# Editing a nanobody against a YraN family protein

The target is a YraN family protein, and the modelled binding site spans strands, neighbouring loops and a few helical residues.

Target sequence: MVSRLRYFVGYFGELLVSIYLKLKFYNVIKRRFRCKLGEIDLIVSKKRELIFIEVKTSLFGKEVPISHFQCQSIINSSKYFLSKNLDFLDYSVRYDLCFLSLRRRPIYIKNAWIEQW

Starting nanobody: EVQLVESGGGLVQPGGSLRLSCAASGFTVEDEILSWVRQAPGKGLEWIGRIFPYGYIAYNPSLKSLVTISRDNSKNTLYLQMNSLRAEDTATYYCAKADDWIVDYSQPLAGLDYWGQGTTVTVSS

Predicted complex (target, then binder):
């Protein structure tokens, strides 16, 4: 039950972020991209900028901070995505982090990490 | 009413350590984005670091080895621990609060809506 709840909370959190970004005229390229190197919650674009987004949800105020390992996994997955989607090769790349909670206002961090951290 | 009051500044010798405090009122420190910023005499503002409600802490890379940001939610207080102090660390130190829920890490001084009066740290031999 708890693992299913966390899955649905994460799913709806990602959905809400994607809807918000669509309303801000971002193109949602992919949700829940998965590959051998890792996973990316949301991939969007605007004005030739490709943005890879991690969405962290917390129901009860407890959250796991994003780790260096997770950041590296997202970077590796983004490189794999680009290797399979050559139309984006000339786009600038950005990594964003979004925190969602039922008990706190959402927080969106642009440029939360870079490829050569 | 939002208020931030820094304290703990003073004269310290090179190589020394100092912990600055920022007492907050009018909001809960656990729920807000809070930053430390400093300004050396005759210089511009330099961002030191930022703590987020979810425990994420971002530091200025050039200062990361010298400082530690923490908070005590029971005292509603933000802290800045500084070690191995040098003369160039002489500055007025401010804590600041953002109201905006969107933060751009590439522009760390942007969006700081509320500031304390500052506390002065002097590092001299």
């Amino acid at each position: 039950m708890v693992s299913r709840l966390r899955y649905f909370v994460g799913y709806f959190g990602e959905l809400l972020v994607s809807i918000y970004l669509k309303l801000k005229f971002y193109n949602v390229i992919k949700r829940r991209f998965r590959c051998k190197l890792g996973e990316i919650d949301l991939i969007v674009s605007k004005k030739r900028e490709l943005i890879f987004i991690e969405v962290k949800t917390s129901l009860f105020g407890k959250e796991v901070p994003i780790s260096h390992f997770q950041c590296q996994s997202i970077i590796n997955s983004s490189k794999y995505f680009l290797s399979k989607n050559l139309d984006f090769l000339d786009y600038s790349v950005r990594y964003d982090l979004c925190f969602l909670s039922l008990r706190r206002r959402p927080i969106y961090i642009k440029n939360a990490w870079i490829e050569q951290w | 009413e939002v208020q931030l009051v820094e304290s703990g500044g003073g004269l310290v010798q090179p190589g020394g350590s100092l912990r600055l405090s920022c007492a907050a009122s009018g909001f809960t420190v656990e729920d807000e984005i809070l930053s430390w910023v400093r300004q050396a005499p005759g210089k511009g503002l330099e961002w030191i670091g930022r703590i987020f409600p979810y425990g994420y802490i971002a530091y200025n890379p050039s200062l990361k080895s010298l400082v530690t940001i923490s908070r005590d939610n029971s005292k509603n207080t933000l802290y800045l621990q500084m070690n191995s102090l040098r003369a160039e660390d002489t500055a007025t130190y401010y804590c600041a609060k953002a109201d905006d829920w969107i933060v751009d890490y590439s522009q760390p001084l942007a969006g700081l809506d509320y500031w304390g009066q500052g506390t002065t740290v002097t590092v001299s031999s």

Residues are numbered sequentially along each chain, not by an antibody scheme. All structures and effects on binding are computed, not measured. The starting nanobody is the first running best.

1. F52W enlarges the binder's CDR2 Phe52, which rests on target Ile107 and Ile109. D104E lengthens CDR3 Asp104, which touches target Lys110 and hydrogen-bonds to Asn111. Would the pair be expected to raise or lower binding? Lower it, and by a lot. No reliable pose emerges, so neither edit can be singled out.

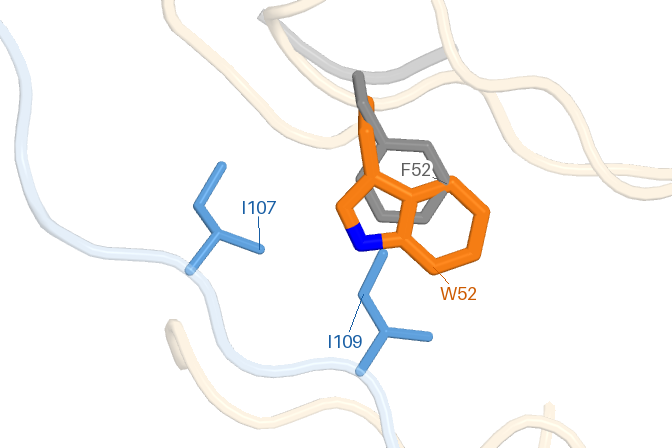
F52W beside target Ile107 and Ile109, with the old side chain gray, the new one orange and target residues blue. These views use one predicted model apiece and draw its polar contacts as dashes; the text counts only contacts that most of the models share.

2. Y54E replaces a tyrosine that touches target Glu63, Phe99, Ser101, Arg104 and Ile107, while W101E replaces a tryptophan lying against target Tyr20, Pro106 and Tyr108. What do they do to predicted affinity? They reduce it. The pose is uncertain, but two charged groups are plausibly poor substitutes for rings on partly hydrophobic surfaces.

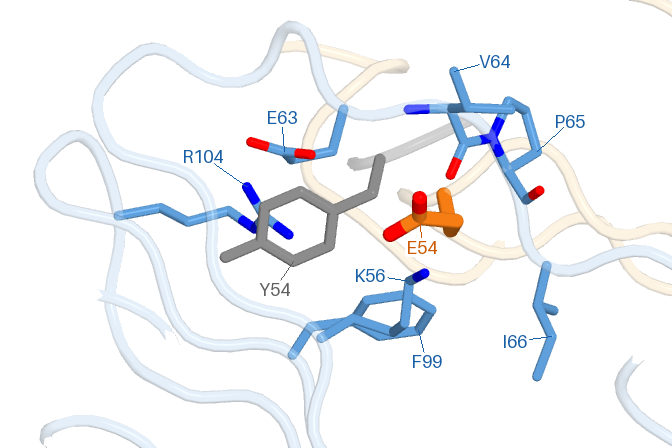
Y54E with target residues including Glu63, Phe99 and Arg104.

3. Binder Asp100 grazes target Arg105, and binder Tyr105 touches target Asn111 while pairing with the Lys110 backbone. Suppose D100S and Y105W are present: is this a poorer binder? No, it is predicted to be about as good, and the running best stays. Ser100 makes no lasting contact, and Trp105 adds target Glu115 to no evident benefit.

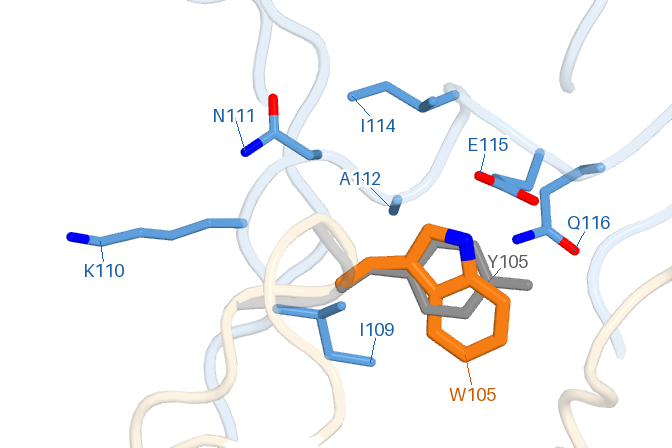
Y105W with target residues including Lys110, Asn111 and Glu115.

4. W101G removes the ring lying on target Tyr20, Pro106 and Tyr108, and Y105F takes the hydroxyl off the ring beside target Asn111. Stronger binder, weaker binder or no change? Stronger, as modelled, and this becomes the running best. Gly101 keeps the backbone hydrogen bond to target Tyr108, while Phe105 adds target Ile109 and Ala112. A less polar ring may suit that patch, and glycine may relieve crowding, but the two effects cannot be separated here.

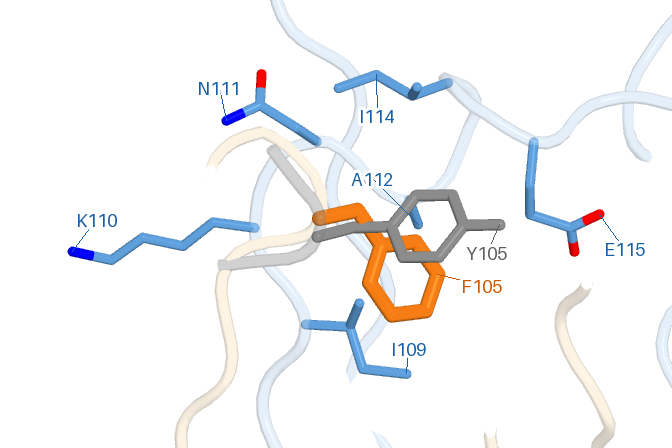
Y105F with target residues including Ile109, Asn111 and Ala112.

5. A98T alters a CDR3 alanine that has no lasting contact with the target. What does it do to binding? It strengthens predicted binding and is carried forward. Thr98 only brushes target Arg105, and binder Ile102 regains a contact with target Tyr108. The contacts explain little, though the branched side chain may help set the loop's shape.

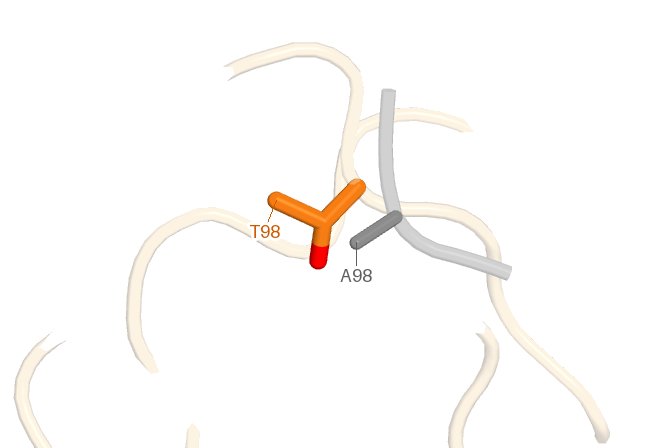
A98T, with no target residue close enough to be drawn.

6. D99E lengthens an acidic binder residue whose backbone hydrogen-bonds to target Arg105. Should we expect binding to rise or fall? Neither; it likely stays about level, and the edit is not kept. Glu99 makes the same bond, which presumably depends little on side-chain length.

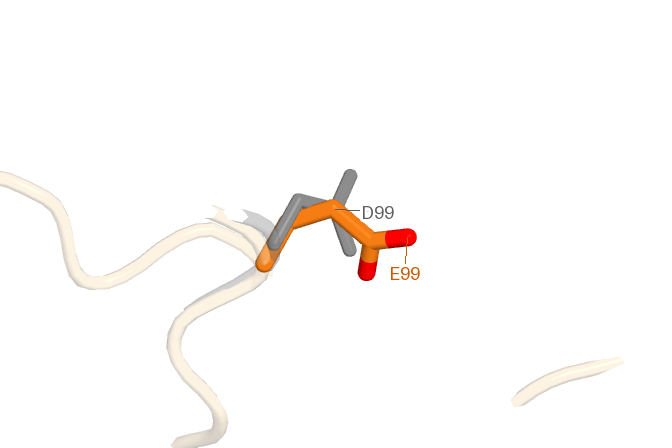
D99E, with no target residue near enough to appear.

7. G101Q gives a side chain to the glycine that pairs with the backbone of target Tyr108. What happens to computed affinity? It drops. Gln101 keeps that pairing, touches target Arg105 and hydrogen-bonds to the Pro106 backbone, but binder Tyr54 loses its bond to the target Arg105 backbone. A side chain here may disturb its neighbours, so added contacts need not mean a better design.

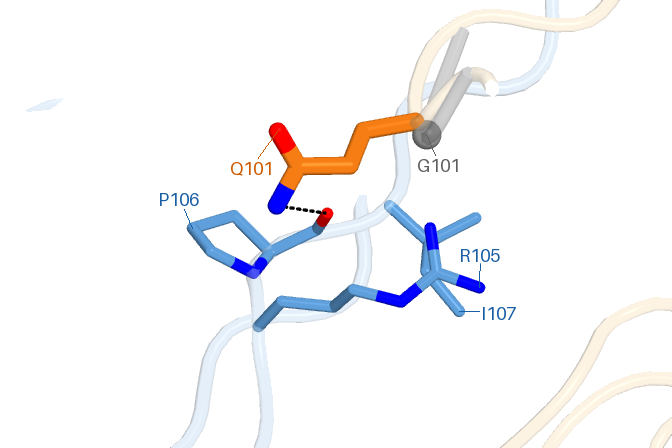
G101Q beside target Arg105, Pro106 and Ile107.

8. The binder's CDR1 Glu32 forms a salt bridge with target Arg105, and binder Tyr59 skims target Glu115. With E32I and Y59K, would the binder be poorer? Yes, the prediction is a poorer one. Neither new residue holds a contact with the target. The lost charge pair is the likelier cause, although it is not tested alone.

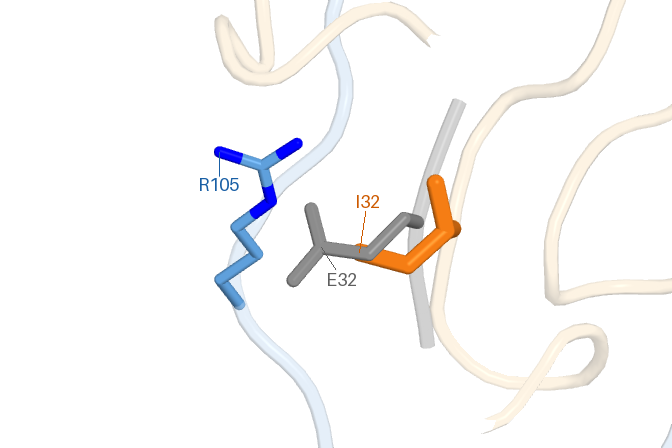
E32I beside target Arg105.

9. Y54N puts a small amide in place of the ring against target Phe99, Arg104 and Ile107. D104G deletes the side chain that meets target Lys110 and Asn111. Is the result stronger, weaker or unchanged? Far weaker, by prediction. The complex has no dependable pose, perhaps because hydrophobic packing and a polar anchor disappear together.

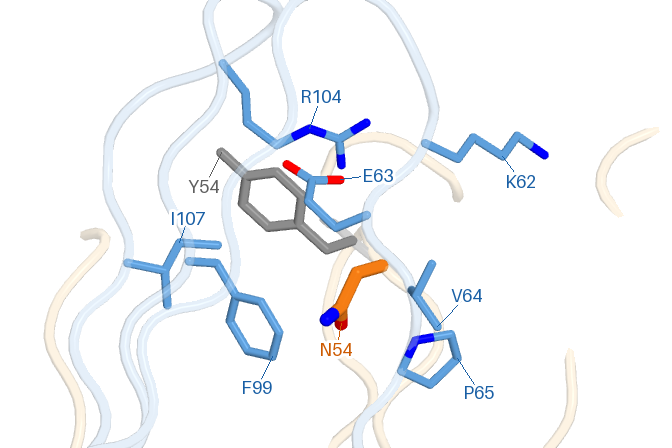
Y54N with target residues including Phe99, Arg104 and Ile107.

10. E32D shortens the acid paired with target Arg105, and F52L trims the side chain on target Ile107 and Ile109. What does this do to binding? Nothing notable in the prediction, so the running best stands. Asp32 keeps the salt bridge, and Leu52 holds target Ile109 while losing Ile107. Preserving charge at one position and hydrophobicity at the other appears sufficient.

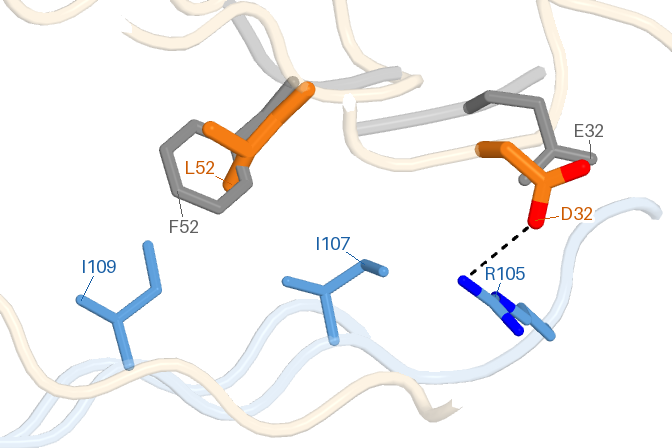
F52L and E32D beside target Arg105, Ile107 and Ile109.

11. I33W puts a bulky ring where CDR1 meets target Ile107, and D104S shortens the residue bonded to target Asn111. Would they be expected to raise or lower binding? Lower it sharply. Without a trustworthy pose, crowding by the tryptophan and loss of the hydrogen bond remain guesses.

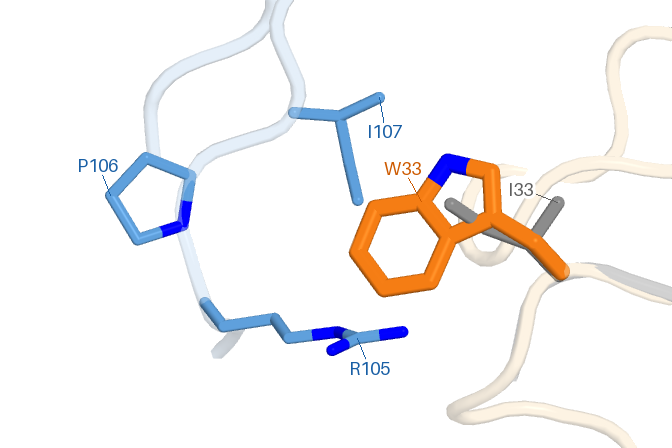
I33W, laid onto the earlier design's pose, beside target Arg105, Pro106 and Ile107.

12. G55K adds a long, positive side chain where glycine grazes target Glu63, and D104Q replaces the acid at target Lys110 and Asn111 with an amide. How does predicted affinity respond? It falls steeply. Lys55 finds no steady partner, while Gln104 still touches target Lys110 but loses the bond to Asn111. That bond, the negative charge or the glycine's flexibility could each matter.

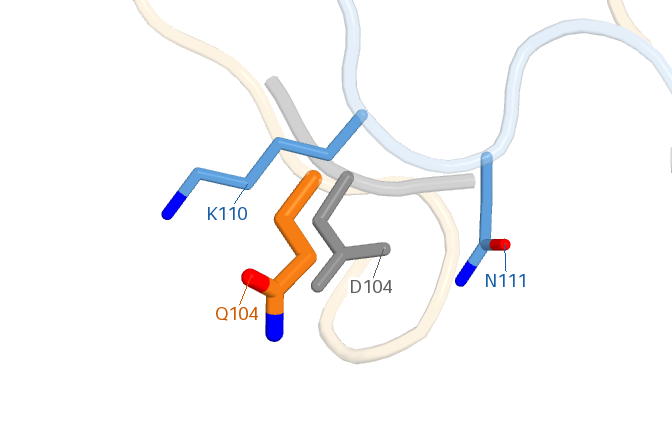
D104Q beside target Lys110 and Asn111.

13. Binder Tyr54 lies against target Gly61, Phe99, Ser101, Arg104 and Ile107. Binder Val103 touches target Ile109 and pairs with the Tyr108 and Lys110 backbones. Suppose we make Y54V and V103F: is the binder poorer? Yes, much poorer as modelled. Val54 reaches only target Glu63 and Phe99, and Phe103 keeps the backbone bonds but loses target Ile109. The ring may fit badly beside the strand, or valine may be too small at binder position 54.

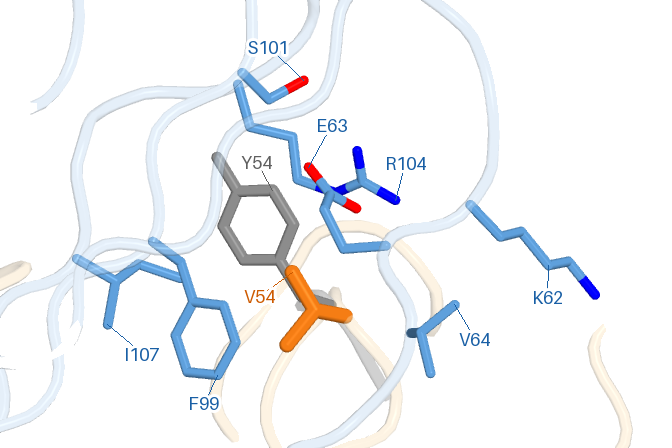
Y54V with target residues including Glu63, Phe99 and Ile107.

14. Y56K replaces a ring that touches target Ile66, Leu97, Phe99 and Ile109 and hydrogen-bonds to Gln116. D104S removes the acid at target Lys110 and Asn111. Which bin fits: stronger, weaker or no change? Weaker, the prediction says. Lys56 rests only on target Trp117, and Ser104 scarcely reaches target Lys110. Both the lost hydrophobic packing and the lost hydrogen bonds could contribute.

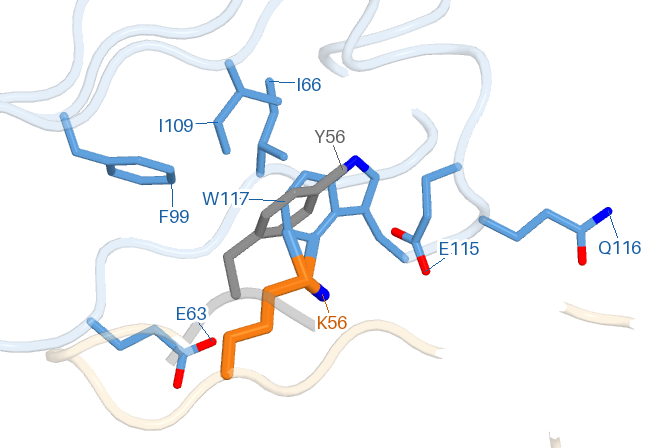
Y56K with target residues including Ile66, Phe99, Ile109 and Trp117.

15. G101M and V103W enlarge two residues whose backbones pair with target Tyr108, the valine also meeting target Ile109 and Lys110. What do they do to binding? They greatly weaken predicted binding. Those contacts all survive, and Met101 adds target Arg105 and Pro106, so the contacts do not explain the result. Strain from the extra bulk is one possibility.

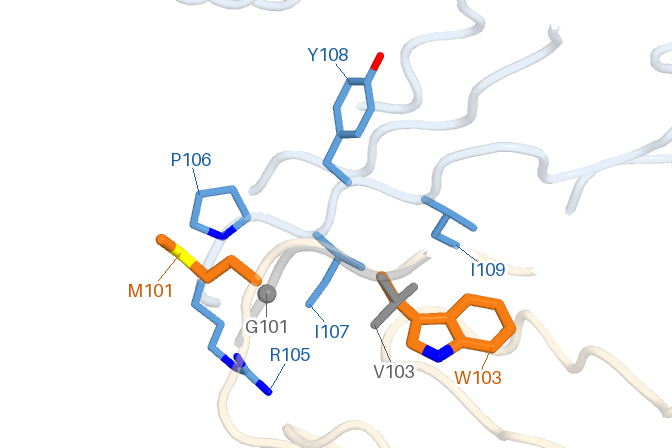
G101M and V103W along target Arg105 through Ile109.

16. Y54I replaces the tyrosine that lies on target Phe99, Arg104 and Ile107 and bonds to the Arg105 backbone. Y56F removes the hydroxyl from the ring at target Ile66, Leu97, Phe99, Ile109 and Gln116. Would binding be expected to rise or fall? Rise, most likely, and this becomes the running best. Ile54 touches target Glu63 and Phe99, Phe56 moves to target Glu115 and Trp117, and binder Phe105 gains target Ile114. Binder Glu30 loses its salt bridge to target Arg104, which binder Pro53 now touches. The two less polar side chains may let the interface settle more favorably, though neither can be credited alone.

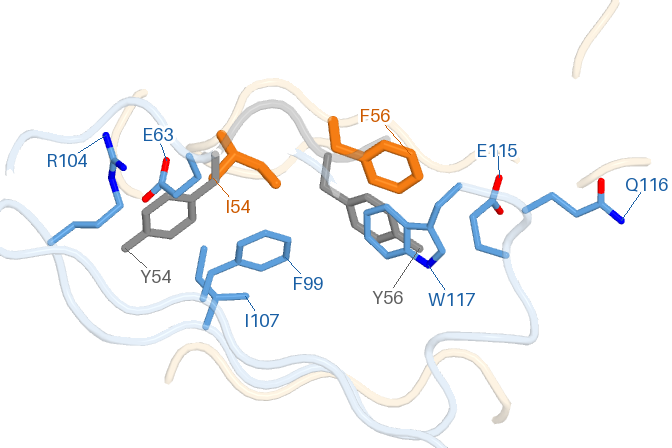
Y54I and Y56F with target residues including Glu63, Phe99, Glu115 and Trp117.

17. D104Y and S106G replace two residues that both hydrogen-bond to target Asn111, the aspartate also touching target Lys110. What do they do to affinity? They are predicted to reduce it severely. No convincing pose remains, possibly because this end of CDR3 loses its polar anchors.

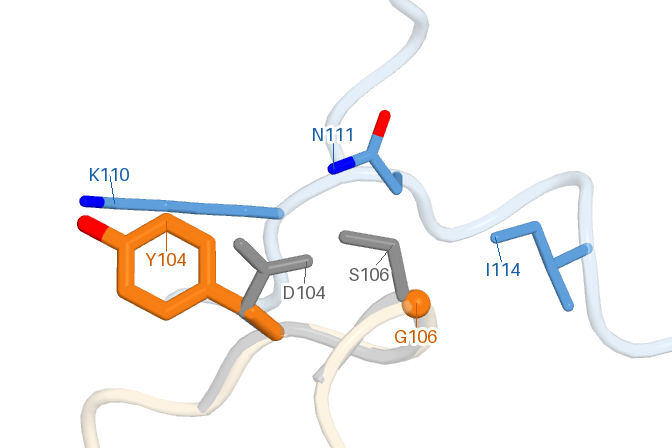
D104Y and S106G, laid onto the earlier design's pose, beside target Lys110, Asn111 and Ile114.

The overall best is design 16, which carries Y54I, Y56F, A98T, W101G and Y105F and is predicted to bind far better than the start.

Final sequence: EVQLVESGGGLVQPGGSLRLSCAASGFTVEDEILSWVRQAPGKGLEWIGRIFPIGFIAYNPSLKSLVTISRDNSKNTLYLQMNSLRAEDTATYYCAKTDDGIVDFSQPLAGLDYWGQGTTVTVSS

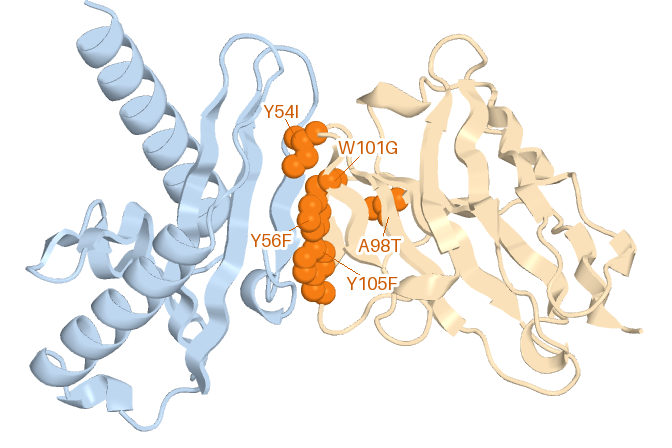
The whole final complex, with the target pale blue, the binder pale orange and side chains that differ from the start as orange spheres.

The predictions favor a CDR3 that runs along the target strand, with binder residues 101, 103 and 105 making backbone hydrogen bonds to target Tyr108 and Lys110. In the binder, they prefer glycine at 101, compact valine at 103, threonine at 98 and a phenylalanine at 105 that covers target Ile109, Ala112 and Ile114. Binder Asp104 and Ser106 hold target Asn111. Every design that replaces Asp104 fares worse, although each also carries a second edit.

Around that core, the predictions favor hydrophobic binder residues: Ile33 and Phe52 on target Ile107, Ile54 on target Phe99, and Phe56 on target Trp117. An acid of either length at binder position 32 pairs with target Arg105. Mostly on the evidence of paired edits, they argue against losing that acid, placing charged or small polar residues at binder position 54, putting lysine at 55 or 56, and adding bulk at 33, 52, 101 or 103.